The binder covers a varied patch on a diamine N-acetyltransferase from Betaproteobacteria. Helices supply charged and hydrophobic side chains, neighboring strands expose aromatic rings, and loops lend polar groups to the rim. The binder is an 86-residue miniprotein with a helix and a small sheet.

Target: MADRDARFVTLRRPSGPEDAAGASGVHAASRVAAMPWLARLHGADEDLAWMRDVVFPSQSVWLACADETIVGIAAREGTWLTQLYVAPGWTGCGVGTRLLERIAGESPVLDLWTFRRNDGARRFYERHGFVAVEFGDGSGNEEREPDVRYRRPIA

Starting binder: KLKKKLKKIARKIKKKLTKKGYDVKIIELEDDKALIRAISLDTGEPLYFYIVKNPKFNRKFDFEDFSDLDLDDFDGFSVYIYRGNR

A model of the two together, with the target as the first chain:
Amino acid sequence: MADRDARFVTLRRPSGPEDAAGASGVHAASRVAAMPWLARLHGADEDLAWMRDVVFPSQSVWLACADETIVGIAAREGTWLTQLYVAPGWTGCGVGTRLLERIAGESPVLDLWTFRRNDGARRFYERHGFVAVEFGDGSGNEEREPDVRYRRPIA
Amino acid sequence: KLKKKLKKIARKIKKKLTKKGYDVKIIELEDDKALIRAISLDTGEPLYFYIVKNPKFNRKFDFEDFSDLDLDDFDGFSVYIYRGNR
Repeated sequence: MADRDARFVTLRRPSGPEDAAGASGVHAASRVAAMPWLARLHGADEDLAWMRDVVFPSQSVWLACADETIVGIAAREGTWLTQLYVAPGWTGCGVGTRLLERIAGESPVLDLWTFRRNDGARRFYERHGFVAVEFGDGSGNEEREPDVRYRRPIA
Repeated sequence: KLKKKLKKIARKIKKKLTKKGYDVKIIELEDDKALIRAISLDTGEPLYFYIVKNPKFNRKFDFEDFSDLDLDDFDGFSVYIYRGNR
């Protein structure tokens, strides 16, 4: 029986353009699994281009890998946690926590937005010391979905 | 030329975003694409405009803070706005 345990996952930086395909795949699959109610506004080619051309060159990125397979991604710019996604088959076994702890080691304060309906993400962040600091009506995002800003730690 | 038009678009976006309280830099400017990074002076939140050549594009710019941008300048280009985690 396969043992999915975050202890067997390695954390590394992106090492080349092939990593963008793996990372954008995890991003898309995680969002579909966690937020089936959310409108899909971008295709796979757009997600890949955004990961390759925006996230990887501009942000601090960590990839979680089970052997050679990318199963998670976290990204930060300044105090902003801009990405945190785990492949659907790897949720609930500690990968997200390991990524978050690595990113939290790089910044004393973290800010993020998540959708108010994303109960799983909200529970995860609250468990890790994030506090809701602002509620949005959706006008600040492409999906027009109500969102919430979280901060860790509080000043 | 298309490169000249893209440069004008990027400068116009930079000027408008600067007036709206962002620290703005043009990260890339190529013949067929531009990348602009805007950092909110209020919150530090990064915001990216990714502009790519698309001759058939009918612009999809659905972000309230930027509704006053002149859409005629964007003809032939797709404009994407990336705000990160949701």

All structures and binding outcomes here are computed, and none has been checked by experiment. Each design edits the template, meaning the best binder so far, and is compared with it.

## Design 1: S40D, F74E, N85R

Binder S40 and F74 have no steady contact with the target. N85, in the binder's tail, pairs its backbone with target T82 and hydrogen-bonds to target Y125.

The edits are predicted to strengthen binding, and this design becomes the template. R85 lies against target W113 and forms a salt bridge with D147, while binder R37 and I39 engage target E77. Arginine suits an aromatic ring beside an acid, making N85R the likeliest contributor, though D40 and E74 could help without touching the target.

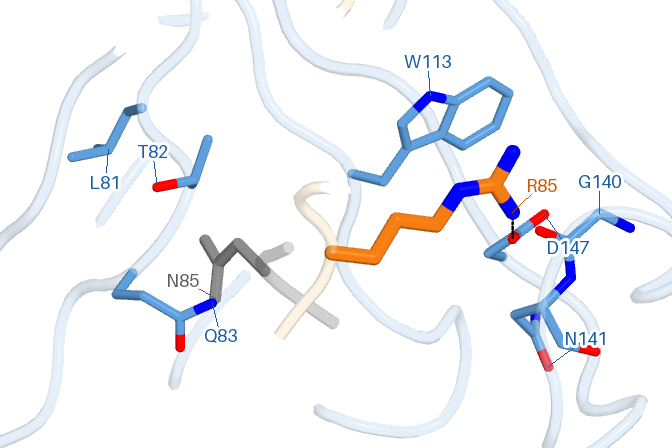
N85R near target T82, W113 and D147, with the old side chain gray, the new one orange and target residues blue. Only one of the repeated predictions is pictured each time, with dashes for its possible hydrogen bonds; some don't hold up in repeat predictions, and the text doesn't count them.

## Design 2: L17I, R59N, D72L

None of these binder residues, L17 in the helix or R59 and D72 in loops, touches the target consistently.

Predicted binding is about the same, so the template stays. N59 hydrogen-bonds to target H42, and binder R86 reaches target N141 and D147. Extra polar contacts may gain little where water already satisfies the same groups.

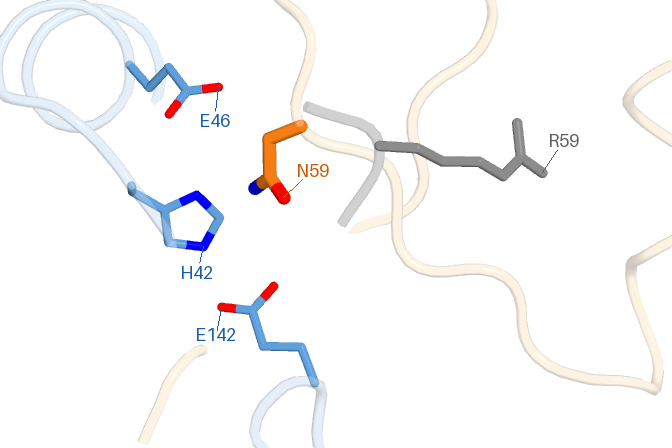
R59N beside target H42, E46 and E142.

## Design 3: Y50T, R85K, R86E

Binder Y50, on the third strand, hydrogen-bonds to target D53 and rests on V54. R85 meets target W113 and D147. R86 binds target H27, R31 and Y85 through backbone hydrogen bonds and lies against W113, T114 and F115.

This is expected to be a far weaker binder, with no reliable placement on the target. Shortening Y50 and putting an acid near target D147 could both hurt, but their effects cannot be separated.

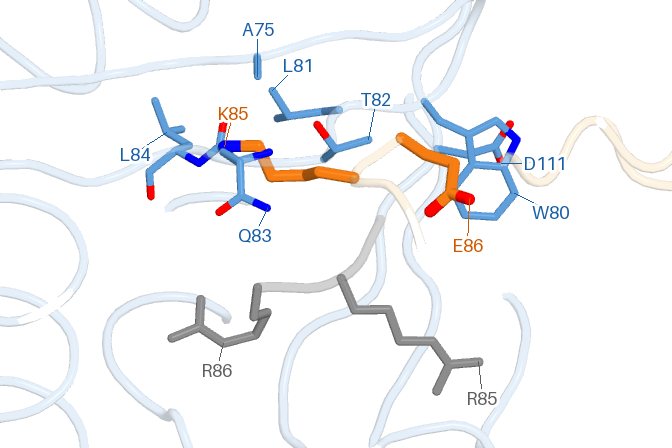
R86E and R85K near target W80, T82 and D111, with the variant laid onto the earlier design's pose.

## Design 4: K60L, R83H, R86K

Binder K60 has no lasting contact, R83 grazes target G140, and R86 holds the end of the tail against target R31, Y85 and W113.

Predicted binding weakens sharply, and the binder again finds no dependable pose. Lysine keeps the charge at 86, so if that edit is responsible, arginine's flat, hydrogen-bonding tip may be what is missed.

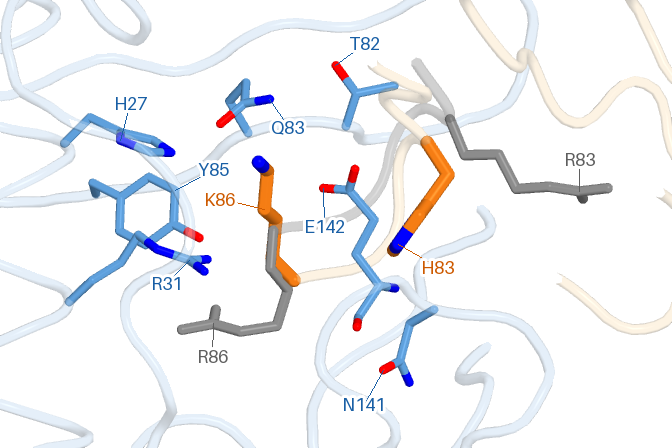
R86K and R83H with target H27, R31, Y85 and N141.

## Design 5: Y48T, F61I, R83Y

Binder Y48, on the third strand, lies across target V54, S58 and Q59. F61 and R83 only brush target R144 and G140, respectively.

Together the edits are predicted to weaken binding greatly. T48 reaches only V54, I61 loses contact, and Y83 skims target W50 and Q83. The binder shifts, and its R37 and I39 stop packing against target E77. Threonine is probably too small to fill the tyrosine's place.

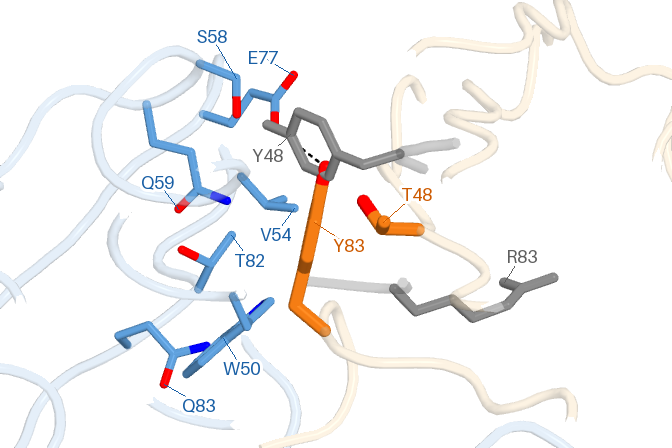
R83Y and Y48T among target W50, V54, S58, Q59 and Q83.

## Design 6: F57N, F61A, R85H

Binder F57 sits in a loop, against E46 and A49 of a target helix. F61 is at the edge of target R144, and R85 contacts target W113 and D147.

A much weaker binder is expected. H85 makes new contacts around target T82, L84 and Y125, but gives up the salt bridge. N57 hardly reaches the target and A61 does not. The new tail contacts seem a poor trade for that bridge and two aromatic rings.

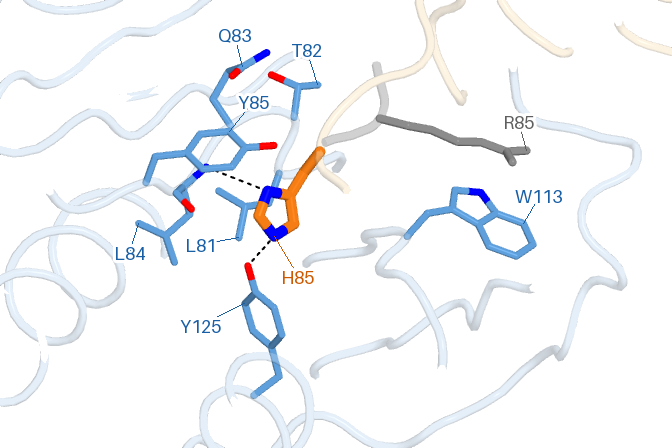
R85H beside target T82, L84, W113 and Y125.

## Design 7: K1M, R11E, L17I

Binder K1 starts the chain, and R11 and L17 belong to the helix. None has a regular partner on the target.

This design is expected to be a stronger binder and takes over as the template. The new residues also stay off the target, so contacts do not explain the gain. Less positive charge in a lysine-rich region might steady the fold. In this model the tail sits a little differently: R85 only grazes target T82 and Q83, while R86 keeps its backbone bonds to target R31 and Y85.

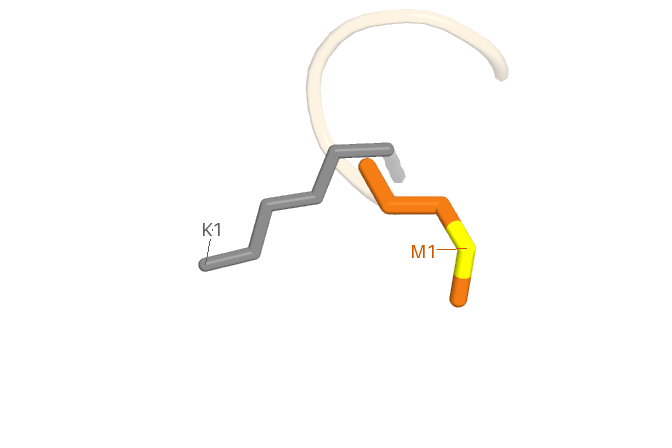
K1M, with no target residue close enough to draw.

## Design 8: Y50L, D62K, G84A

Binder Y50 packs against target D53 and V54 and hydrogen-bonds to D53. D62 is marginally in touch with target R144, and G84 has no steady contact.

Binding is predicted to weaken. L50 preserves the packing but cannot make the hydrogen bond, K62 makes no contact, and A84 meets target T82. Binder Y82 also loses its hydrogen bond to target E46. The missing hydroxyl at 50 is one plausible cost.

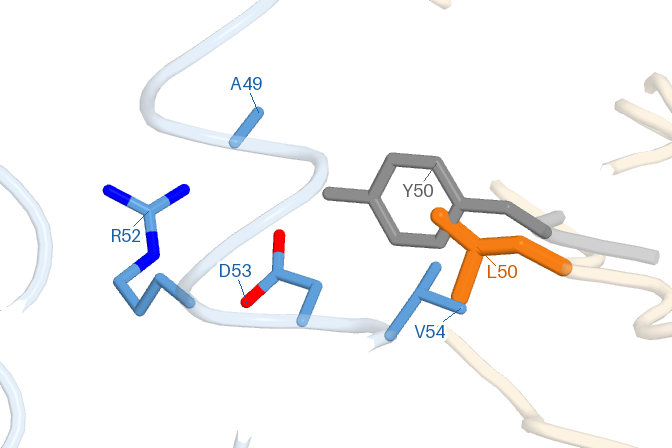
Y50L facing target A49, R52, D53 and V54.

## Design 9: L35P, T43R, R83K

Binder L35, on the second strand, covers target V54. T43 makes a backbone hydrogen bond to target W80, and R83 skims target G140 and N141.

The prediction is for far weaker binding. P35 moves to target D53, and binder Y50 also loses V54. R43 keeps the backbone bond and pairs with target E134, but approaches the positive R149. K83 settles on G140. Proline lacks a backbone NH and may distort the strand that helps cover V54.

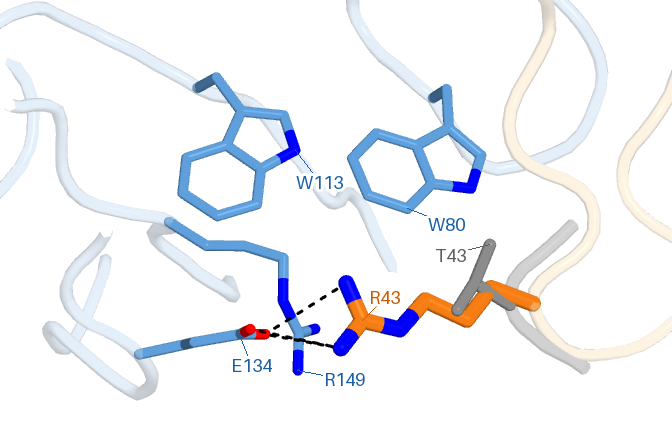
T43R near target W80, W113, E134 and R149.

## Design 10: D62A, R85E, R86K

Binder D62 brushes target R144, R85 brushes target T82 and Q83, and R86 makes backbone bonds to target R31 and Y85.

These edits are predicted to weaken binding severely, leaving no trustworthy pose. An acid at 85 could be repelled by target E142 and D147, although the loss of R86 may contribute too.

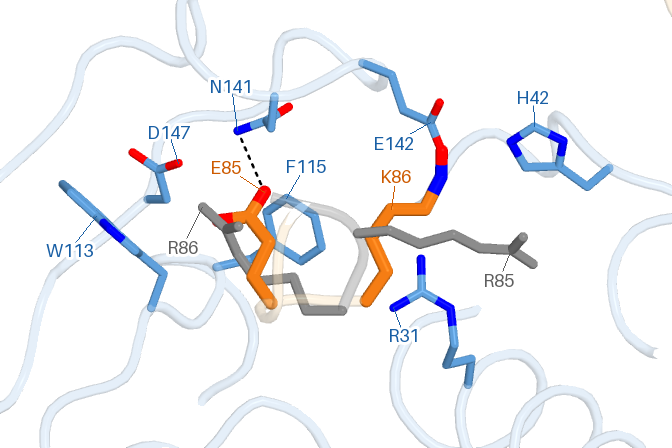
R86K and R85E with target R31, W113, E142 and D147.

## Design 11: E28D, F57L, F61M

Binder E28, on the first strand, rests on target P57. F57 covers target E46 and A49, and in this template F61 lies against target L41 and E142.

The result is expected to be a weaker binder. D28 no longer reaches P57, L57 retains only E46, and M61 only E142. The bond from binder Y82 to target E46 disappears as well. Each edit looks conservative, but the lost surface coverage probably adds up.

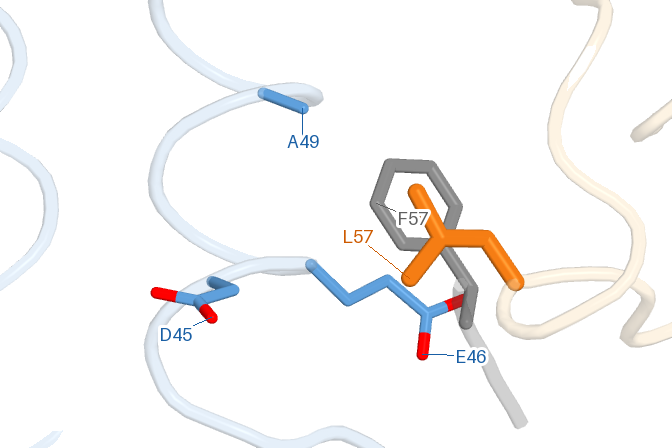
F57L against target D45, E46 and A49.

## Design 12: F57Y, N58Q, Y82F

Binder F57 contacts target E46 and A49, while N58 skirts target L41, G43 and E46. Y82, on the fourth strand, packs against target W50 and V54 and hydrogen-bonds to E46.

Weaker binding is predicted. Y57 adds a hydrogen bond to the backbone of target W50, and Q58 gains a backbone bond to E46. F82 keeps its packing but has no hydroxyl for E46, a loss the new bonds may not repay.

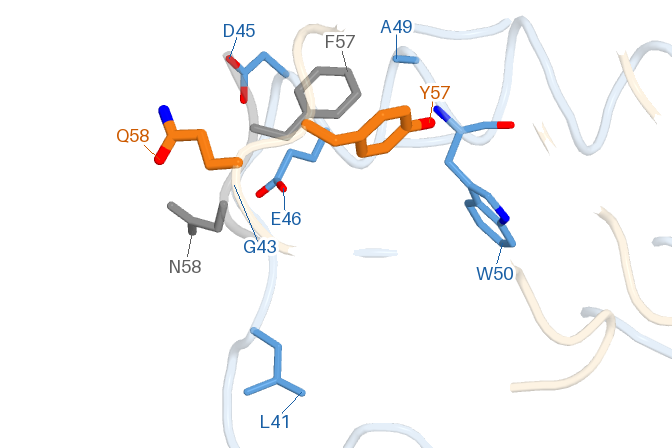
F57Y and N58Q near target G43, E46, A49 and W50.

## Design 13: G44I, R83N, R86N

Binder G44 lightly touches target W80, and R83 is just within reach of target G140 and N141. R86 has its backbone bonds to target R31 and Y85.

The combination is predicted to weaken binding. I44 gains a backbone bond to W80 and N83 bonds to the backbone of G140, but N86 holds only Y85. Binder I39 leaves target E77, and binder Y82 loses its bond to target E46. Removing both arginines may also reduce attraction to the acidic loop nearby.

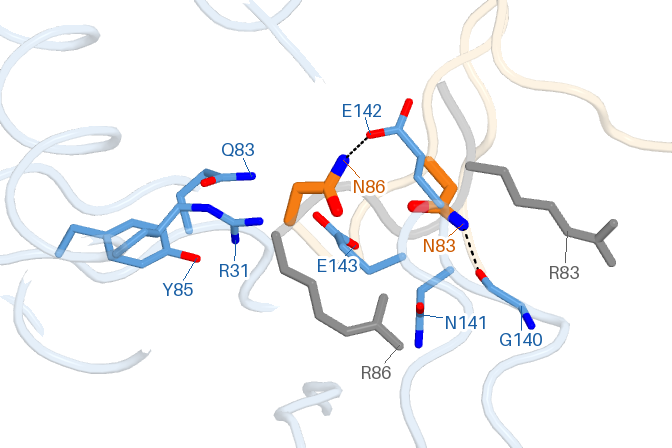
R86N and R83N beside target R31, Y85, G140 and E142.

## Design 14: E28D, D62H, R85I

Binder E28 packs against target P57. D62 has a glancing contact with target R144, as R85 does with target T82 and Q83.

Expected binding falls steeply. D28 loses P57, H62 stays marginal, and I85 lies on target W113. Binder K33 and Y50 stop packing against target D53, and binder Y48 against target Q59. Isoleucine can cover a ring but cannot complement nearby acids, which may be part of the problem.

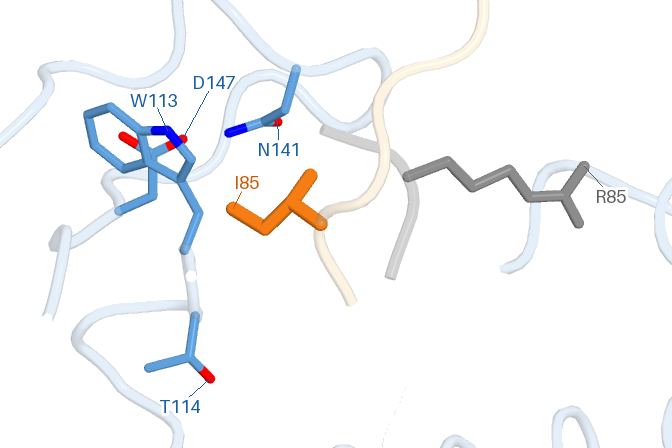
R85I near target W113, T114 and D147, with the old binder laid onto the new pose.

## Design 15: P46K, Y50K, F57P

Binder P46, on the third strand, nestles against target E77 and W80. Y50 engages target D53 and V54, and F57 covers target E46 and A49.

This design is expected to be a much weaker binder. The pose shifts: K46 forms a salt bridge with E77 but leaves W80, K50 touches only D53, and P57 of the binder makes no steady contact. Charge pairing appears unable to replace the packing of these rings.

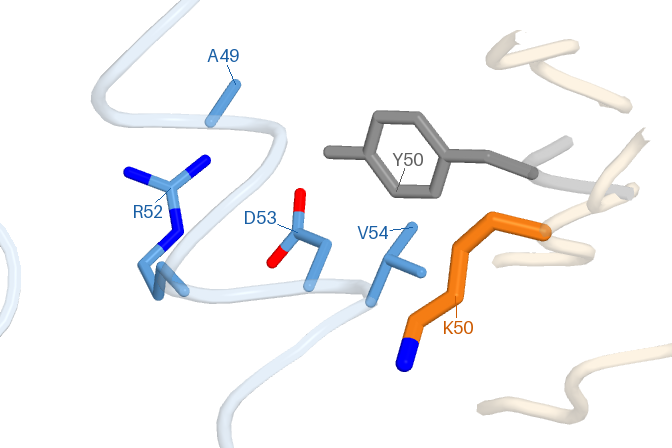
Y50K opposite target A49, R52, D53 and V54.

## Design 16: F57M, F61K, R86K

Binder F57 lies on target E46 and A49, and F61 on target L41 and E142. R86 bonds through its backbone to target R31 and Y85.

Predicted binding declines. M57 keeps only E46, K61 loses contact, and K86 rests on target W113 without the backbone bonds. Binder Y82 again lets go of target E46. Flexible chains probably cover this surface less well than the two phenylalanines.

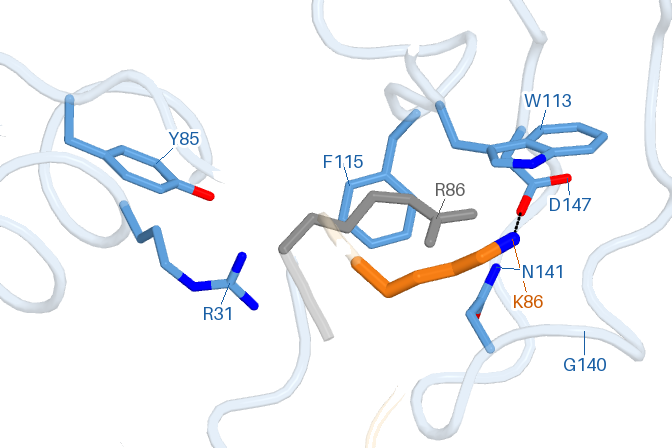
R86K among target R31, Y85, W113 and D147.

## Design 17: K33L, Y48H, F57M

Binder K33, on the second strand, forms a salt bridge with target D53, close to the positive R52. Y48 spans target V54, S58 and Q59, hydrogen-bonding to Q59. F57 contacts target E46 and A49.

The edits are predicted to weaken binding by a wide margin. L33 makes no contact, H48 trades Q59 for hydrogen bonds to target S58 and E77, and M57 loses A49. The bond between binder Y82 and target E46 also goes. Any relief from R52's repulsion seems outweighed by the lost salt bridge and smaller side chains.

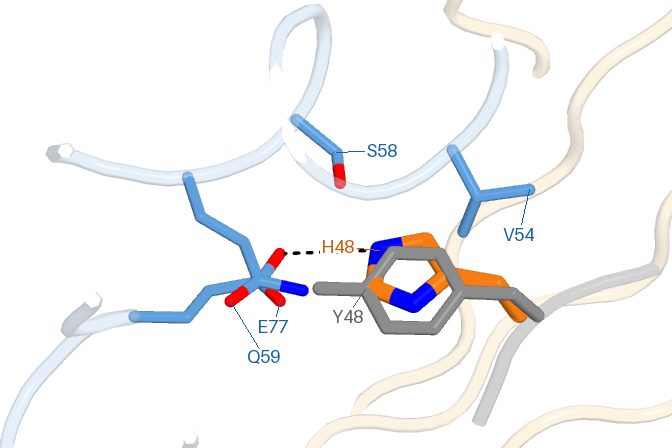
Y48H with target V54, S58, Q59 and E77.

## Design 18: I27T, K33N, P46S

Binder I27 just reaches target P57, K33 pairs with target D53, and P46 fits against target E77 and W80.

Far weaker binding is expected, and no convincing pose emerges. Asparagine cannot form the salt bridge, and serine offers less nonpolar surface than proline, so the sheet may lose its hold at separate points.

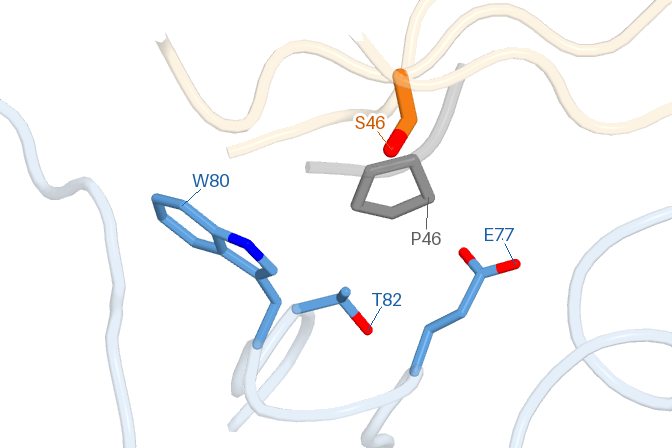
P46S beside target E77, W80 and T82.

## What this target wants

The best binder is design 7, which carries K1M, R11E, L17I, S40D, F74E and N85R. It has a confidently modelled interface and is predicted to bind far more strongly than the starting sequence.

Final binder: MLKKKLKKIAEKIKKKITKKGYDVKIIELEDDKALIRAIDLDTGEPLYFYIVKNPKFNRKFDFEDFSDLDLDDEDGFSVYIYRGRR

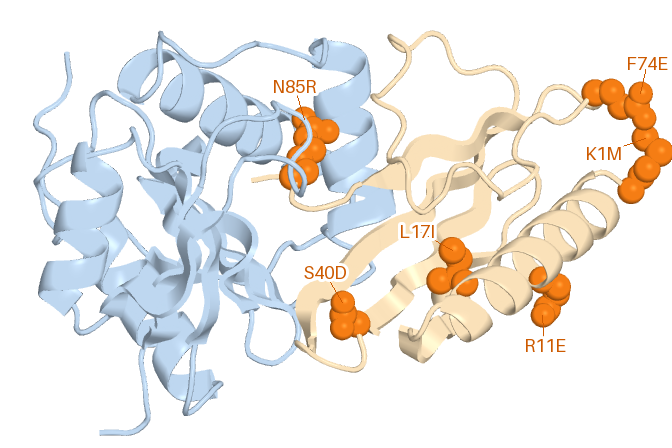
The final complex, with the target pale blue, the binder pale orange and side chains that differ from the start shown as orange spheres.

Because the edits came in groups, the lessons for single positions are inferences. The predictions favor a sheet that covers target V54 with binder L35, Y48, Y50 and Y82. The tyrosines combine broad packing with hydrogen bonds: Y48 to target Q59, Y50 to D53, and Y82 to E46. Binder K33 and R37 supply positive partners for target D53 and E77. Compact P46 fits against target W80, helped by binder E45 and the backbone of T43, and E28 has the length to reach target P57.

In the loops, the predictions favor phenylalanine at binder 57, over target E46 and A49, and at 61, over target L41 and E142. They also favor arginines at binder 85 and 86, although the modelled contacts there vary. They weigh against acids in that tail, proline in the second strand, and shrinking the aromatics or removing their hydroxyls, even when new contacts appear in exchange.